# A nanobody against elongation factor 1-beta

An aspartate sits among hydrophobic side chains on a helix of elongation factor 1-beta from Nitrososphaerota. That helix, the end of another and the adjoining loops formed the site for a designed nanobody (VHH).

Target sequence: MNILVARMKILPNGPGIKASTFEPLIIDILPDGAKIRQITEEPIAFGLFTVFADVEFEDKPGALDVVEEYVNKLEQVSELETIAVSNTSTGVGE

Starting nanobody: DVQLQASGGGSVQAGGSLRLSCVASQNLFNAHSLGWYRQVPGSQRERVALILSRGDIYAGSVEGRFTISRDNAKNSIYLQMNNLKPEDSAVYYCRAFLGEIYWGQGTQVTVSS

The two are predicted to dock like this:
């Protein structure tokens, strides 16, 4: 079974919400067989951050759609966009 | 420290219904997620249903048959289980994520064919 890694760009819904905020929330809701590879942030301005979550999952039909659906149900998410997908386990996709 | 007390399990025939209840020792209003999990001996505990801020999620095997709900005034989480099947037999655990994860002690559900 191939493993995919998706890099998801998350815009939080307010200031002070960063990678450490999202990590336990995402772990809580990920479907079986999915896990966080890496989660990081880039400051924008005035306490706002863009958060990047690299999530690995099995390459099955609809798997990424499920991950995206579940993350979008978190209160702290304003916008979610998958910006890269890779079928390697060692890096972020393009 | 949050205590969770699960109840409502029992034995039913296939096609029957059960309603599980879980009462918390404190308010659940600010929980990040509230849910029910189940475990069959020899397997890992699996998520059955989870209440999130913008909607609930269900395991595919129970969707359309089970309904999760909450009553904040009673500090309670419920699982309505309809059209039960033998493969639903398990110990059911309620779970609350309030910064830390808290588990109930479990309640046995047994569905006979």

All structures and binding outcomes here are predictions from modeled interfaces, not measurements. Residues are numbered sequentially along each chain, rather than by an antibody scheme. In each round, a script made substitutions in the nanobody and compared the variant with the best design so far, called the reference.

## Round 1: His32 to Arg and Tyr58 to Arg

In CDR1, His32 lay against the target's Leu25, while Tyr58 in CDR2 only grazed the target's Tyr70. With arginine at both positions, the nanobody was predicted to bind far worse. No reliable complex emerged. Flexible, charged side chains may have suited these largely nonpolar neighbors poorly, although neither substitution was tested alone.

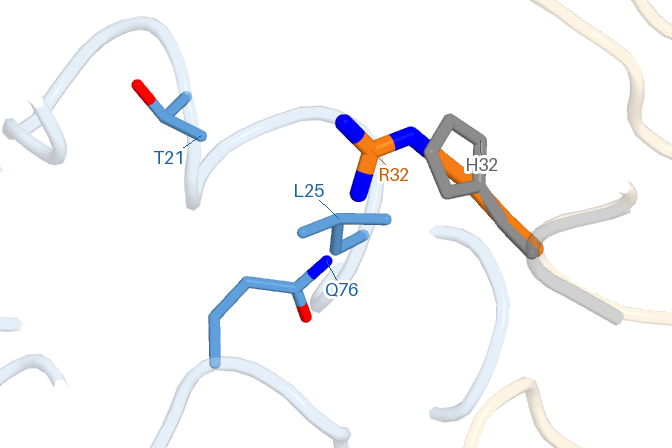
His32 to Arg, overlaid on the reference pose, with the old side chain gray, the new one orange and the target's Thr21, Leu25 and Gln76 blue. Throughout, dashed lines are the polar contacts of just the one model drawn; the text goes by what most predictions agree on, which may be fewer bonds.

## Round 2: Ile57 to Leu

Ile57 in CDR2 rested on the target's Tyr70. Its isomer leucine made a far poorer predicted binder, which could not be placed on the target with confidence. Both residues are hydrophobic, so shape is the likelier explanation: isoleucine branches closer to the backbone, and that may have mattered for the fit or the conformation of CDR2.

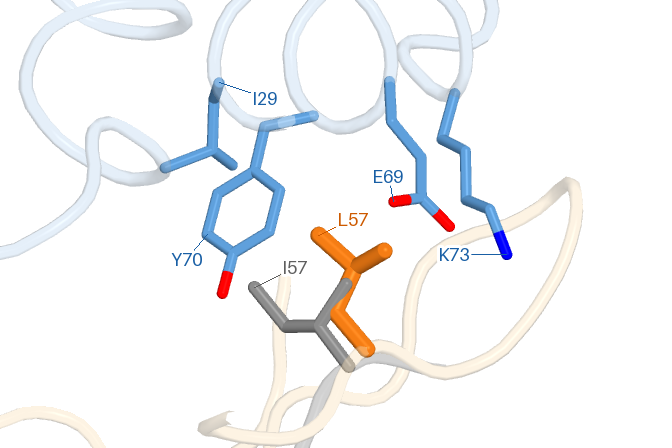
Ile57 to Leu beside the target's Ile29, Glu69, Tyr70 and Lys73.

## Round 3: Leu52 to Phe

Leu52 in CDR2 nestled against the target's Ile29 and Lys73. The phenylalanine variant was predicted to bind much worse. The ring kept both contacts and reached the target's Leu74, but the nanobody's Arg54 lost its backbone-to-backbone hydrogen bond with Lys73 and its bond to the Glu75 backbone. The extra bulk probably displaced the loop, costing more than the added packing returned.

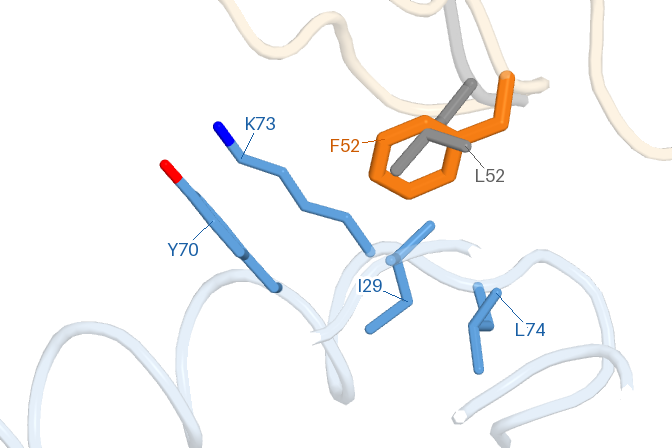
Leu52 to Phe among the target's Ile29, Tyr70, Lys73 and Leu74.

## Round 4: Arg54 to Thr and Phe97 to Leu

Arg54 in CDR2 hydrogen-bonded to the target backbone at Asn72, Leu74, Glu75 and Val77, and engaged Lys73 through both packing and a backbone-to-backbone bond. Phe97 in CDR3 covered the target's Pro24, Leu25 and Asp28.

Together, the substitutions gave a far poorer predicted binder with no dependable pose. Threonine lacks arginine's reach, and leucine offers less surface than phenylalanine, so either could have been responsible.

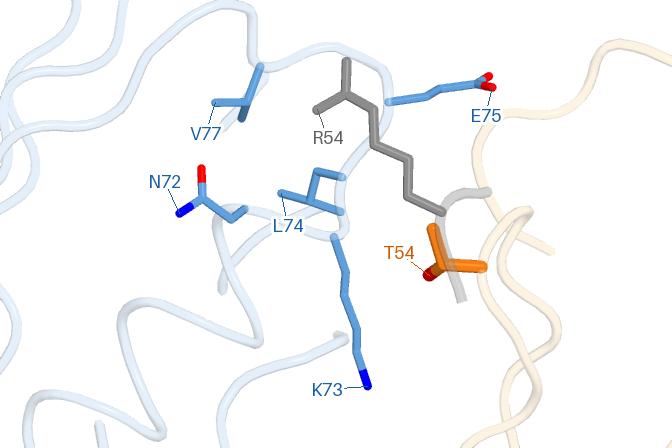
Arg54 to Thr near the target's Asn72, Lys73, Leu74, Glu75 and Val77.

## Round 5: Leu50 to Ile

Leu50 in CDR2 made only glancing contact with the target's Asp28 and Ile29. With isoleucine there, the design was predicted to bind worse. The new side chain still brushed Asp28 but no longer touched Ile29. So small a difference does not readily explain the result.

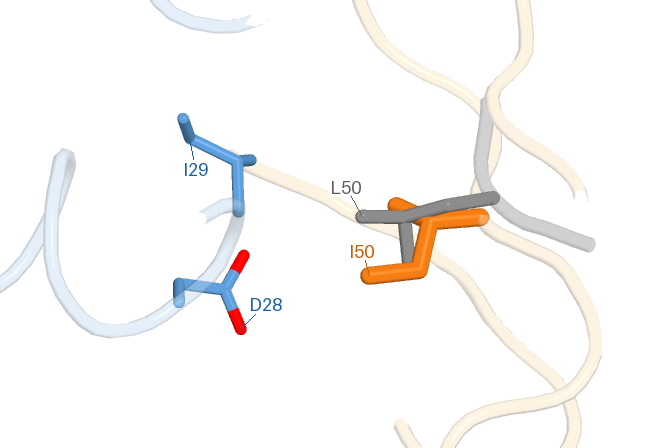
Leu50 to Ile next to the target's Asp28 and Ile29.

## Round 6: His32 to Tyr and Ser53 to Ala

The CDR1 residue His32 leaned on the target's Leu25, and Ser53 in CDR2 on its Glu75. This variant was a better predicted binder and became the reference, carrying both substitutions forward.

Tyr32 and Ala53 kept the same partners. A larger, less polar ring may have covered Leu25 better, and alanine may have spared the cost of burying a hydroxyl. The contacts confirmed neither idea, and the credit belongs to the pair.

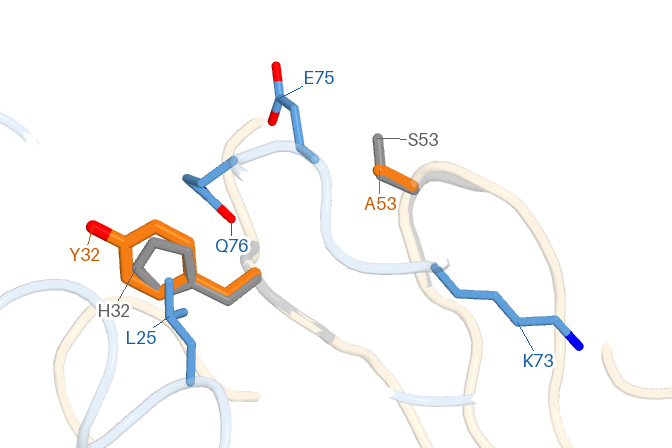
His32 to Tyr and Ser53 to Ala, with the target's Leu25, Lys73, Glu75 and Gln76.

## Round 7: Arg54 to Gly

Arg54 held the target backbone from Asn72 to Glu75 and at Val77, and lay along Lys73. Replacing it with glycine left the nanobody predicted to bind far worse, without a credible docking arrangement. Arginine's guanidinium group is well suited to the exposed carbonyl oxygens at the end of a helix. Removing the side chain probably removed such an anchor.

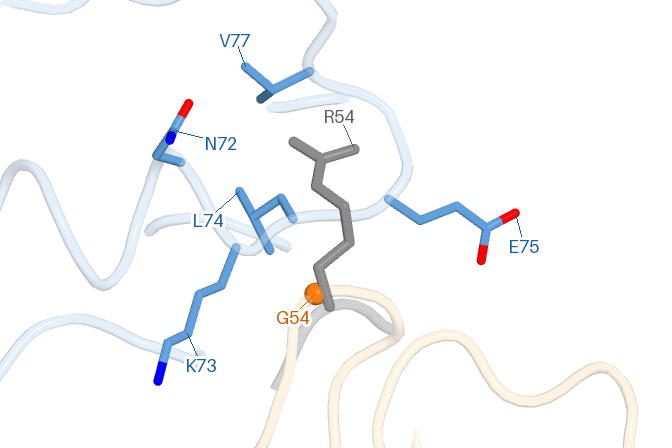
Arg54 to Gly facing the target's Asn72, Lys73, Leu74, Glu75 and Val77.

## Round 8: Ser33 to Arg and Asp56 to Leu

Ser33 in CDR1 hydrogen-bonded to the target's Asp28, and the backbone of Asp56 in CDR2 to its Lys73. The result was a much poorer predicted binder whose position on the target was uncertain. Although arginine complements aspartate in charge, it may have been too large for a serine's space. Leucine could instead have disturbed the CDR2 turn; the effects were not separated.

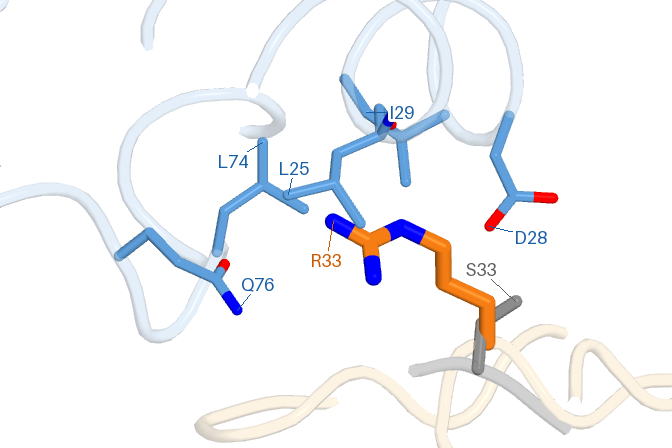
Ser33 to Arg, overlaid on the reference pose, with the target's Leu25, Asp28, Ile29, Leu74 and Gln76.

## Round 9: Leu52 to Ser and Arg95 to Tyr

Leu52 contacted the target's Ile29 and Lys73, while Arg95 in CDR3 formed a salt bridge with its Asp28. The doubly substituted nanobody was predicted to bind far worse, and modeling found no convincing complex. Serine gave up hydrophobic surface and tyrosine gave up the positive charge. Either loss, or both, might account for the outcome.

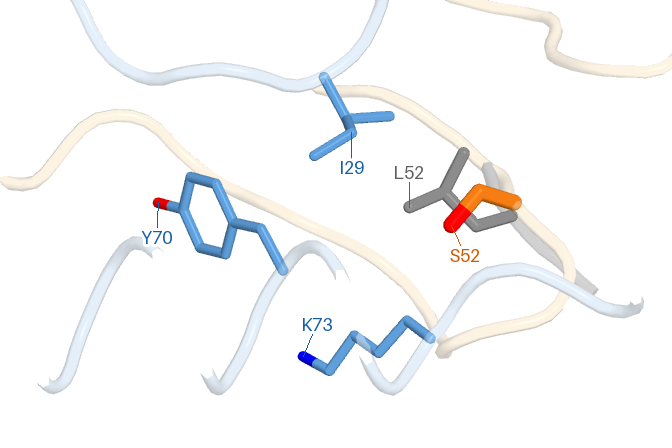
Leu52 to Ser, overlaid on the reference pose, near the target's Ile29, Tyr70 and Lys73.

## Round 10: Phe97 to Trp

The ring of Phe97 spanned Pro24, Leu25 and Asp28 on the target helix. Tryptophan produced a better predicted binder, which became the reference and retained Tyr32 and Ala53.

Trp97 touched the same residues, plausibly covering them more fully with its broader ring. Hydrogen bonds also shifted elsewhere. The framework residue Tyr37 replaced Ser33 as a partner of Asp28, Ala53 gained a backbone-to-backbone bond with Lys73, and Arg54 lost its bond to the Glu75 backbone. Some of the benefit may therefore have come from a resettling of the interface.

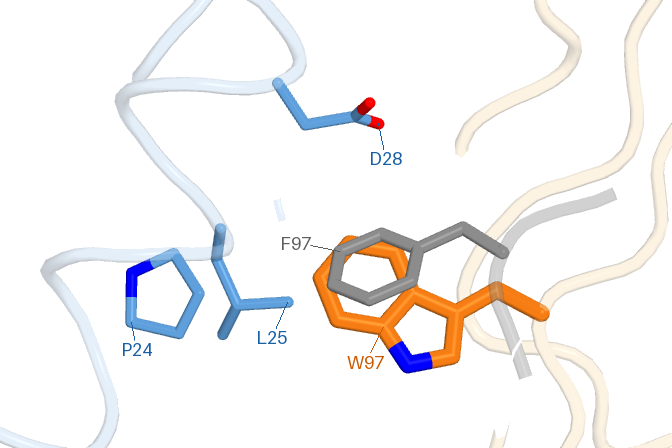
Phe97 to Trp over the target's Pro24, Leu25 and Asp28.

## Round 11: Leu52 to Phe and Ala53 to Asp

Leu52 sat against the target's Ile29 and Lys73; Ala53 touched Glu75 and shared a backbone hydrogen bond with Lys73. This combination was predicted to bind much worse and yielded no trustworthy pose. Phenylalanine had already been unfavorable in round 3 and might have sufficed here. Aspartate could have added repulsion from the like-charged Glu75.

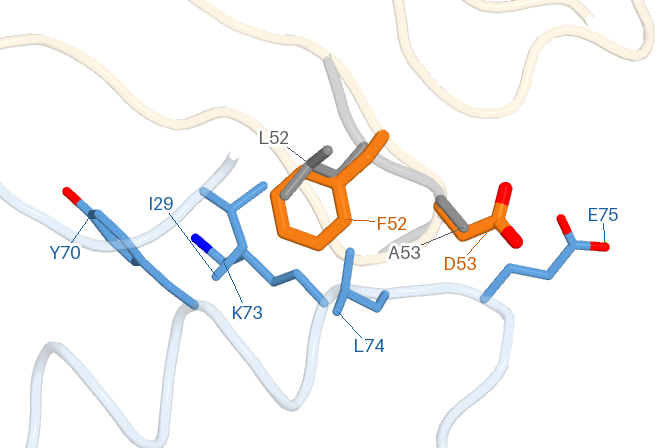
Leu52 to Phe and Ala53 to Asp, overlaid on the reference pose, with the target's Ile29, Tyr70, Lys73, Leu74 and Glu75.

## Round 12: Arg95 to Lys

Arg95 paired its positive charge with the target's Asp28. The lysine version was a far poorer predicted binder. Yet the salt bridge survived, and the nanobody's Ser33 regained its hydrogen bond to Asp28 while Leu50 pressed more closely against that residue. These contacts do not explain the decline. Possibly arginine's flat guanidinium group met the carboxylate with a geometry that lysine's amine could not reproduce.

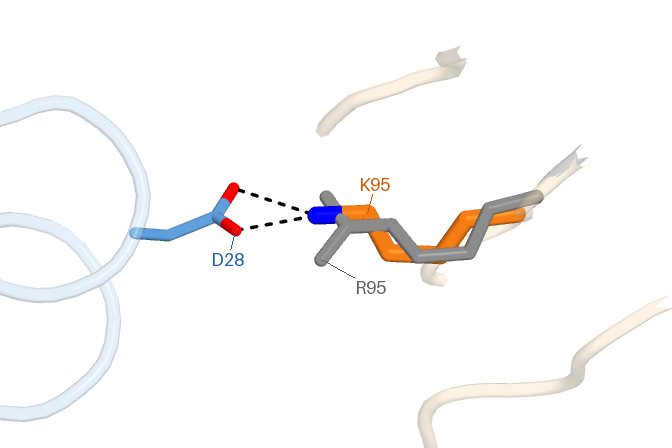
Arg95 to Lys opposite the target's Asp28.

## Round 13: Leu52 to Phe

Leu52, still against the target's Ile29 and Lys73, became phenylalanine alone, now in the presence of Tyr32, Ala53 and Trp97. Again the variant was predicted to bind far worse, this time with no well-defined complex. The space apparently remained too tight for the ring, and the outcome of round 11 did not require the aspartate.

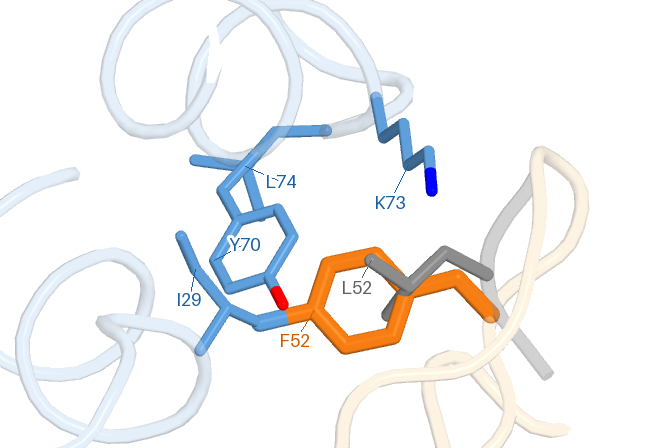
Leu52 to Phe with the target's Ile29, Tyr70, Lys73 and Leu74.

## Round 14: Arg54 to Leu

In the current reference, Arg54 bonded to the target backbone at Asn72, Lys73, Leu74 and Val77, and rested on Lys73. Leucine made the nanobody a much poorer predicted binder that could not be docked reliably. It offers hydrophobic bulk but no side-chain hydrogen bonds. Taken with the glycine and threonine variants, this suggested a need for both length and a hydrogen-bonding tip.

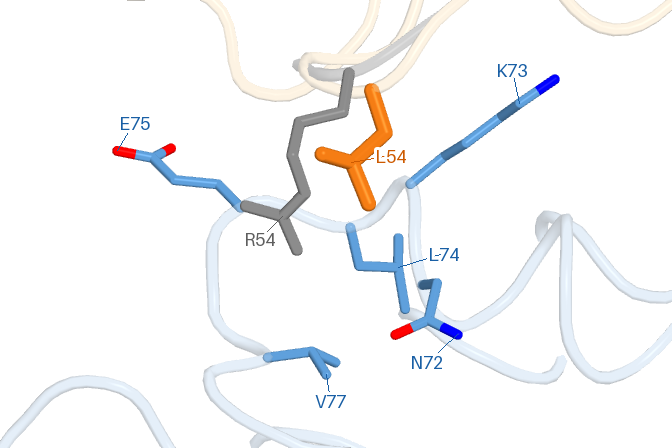
Arg54 to Leu, overlaid on the reference pose, beside the target's Asn72, Lys73, Leu74, Glu75 and Val77.

## Round 15: Leu52 to Pro

Leu52 supplied nonpolar contact with the target's Ile29 and Lys73. With proline in its place, the design was predicted to bind far worse, and its pose was unresolved. Proline has less reach and constrains the backbone, which may have distorted CDR2. Larger, smaller and more rigid replacements had all accompanied declines, consistent with a close fit for leucine.

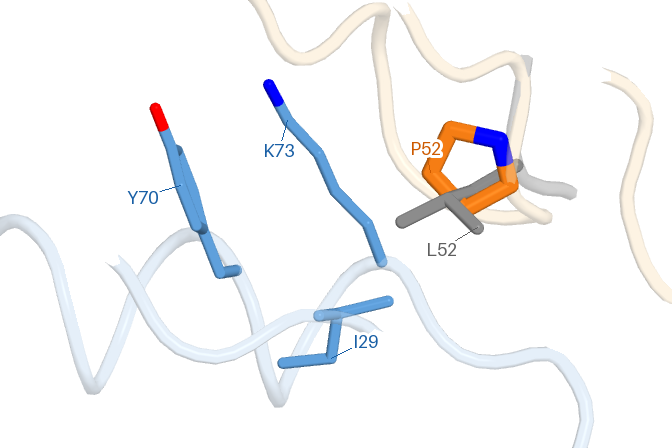
Leu52 to Pro, overlaid on the reference pose, near the target's Ile29, Tyr70 and Lys73.

## Round 16: Gly55 to Tyr

Gly55, between Arg54 and Asp56 in CDR2, scarcely touched the target's Lys73. Tyrosine there gave a far poorer predicted binder with no secure placement. Glycine permits backbone angles that other residues resist, so the substitution may have bent the turn that positioned its neighbors, or simply crowded the target.

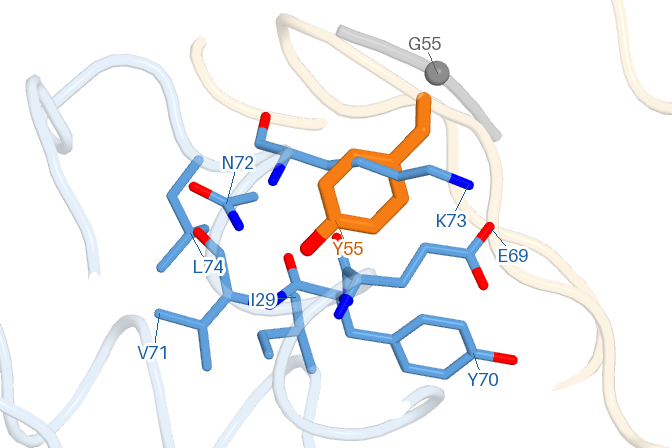
Gly55 to Tyr with the target's Ile29 and the stretch from Glu69 to Leu74.

## What the target wants from a binder

The best design came from round 10 and combined His32 to Tyr, Ser53 to Ala and Phe97 to Trp. It was predicted to bind far better than the starting nanobody, with a confidently modeled interface.

Final nanobody: DVQLQASGGGSVQAGGSLRLSCVASQNLFNAYSLGWYRQVPGSQRERVALILARGDIYAGSVEGRFTISRDNAKNSIYLQMNNLKPEDSAVYYCRAWLGEIYWGQGTQVTVSS

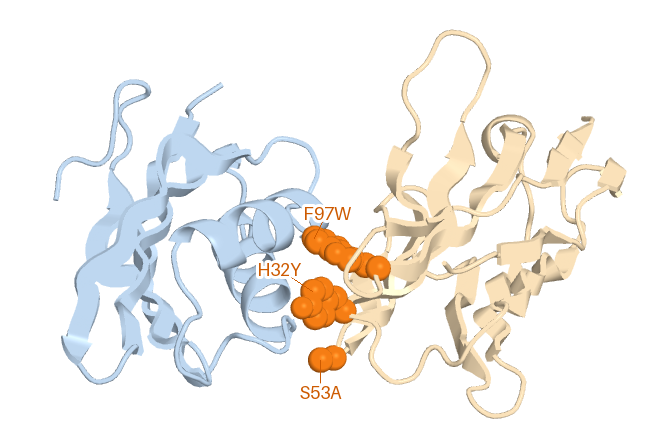
The final complex, with the target pale blue, the nanobody pale orange and the side chains that differ from the start as orange spheres.

Around the target's Asp28, the predictions favored arginine at nanobody position 95 for the salt bridge and a broad aromatic ring at 97 to cover Pro24, Leu25 and Asp28. The framework also contributed: Tyr37 hydrogen-bonded to Asp28, while Arg47 bonded to the backbone of Asp28, Ile29 and Leu30 and lay against Ile29.

Around the target's Lys73, they favored a closely fitted CDR2. Arg54 reached the exposed backbone at the helix end and following loop, and the backbones of Ala53, Arg54 and Asp56 bonded to Lys73. Leucine suited position 52, against Ile29 and Lys73, and isoleucine suited 57, against Ile29 and Tyr70. Gly55 and Leu50 were worth keeping despite their slight contacts. Tyr32 and Ala53 were favored as a pair, although Tyr32 was not among the main final contacts.

The predictions argued against shortening Arg54, putting a ring or proline at 52, or adding bulk at 55. They also cautioned against assuming that similar residues are interchangeable: exchanging leucine and isoleucine, or arginine for lysine, gave poorer predicted binders even though hydrophobicity or charge was preserved.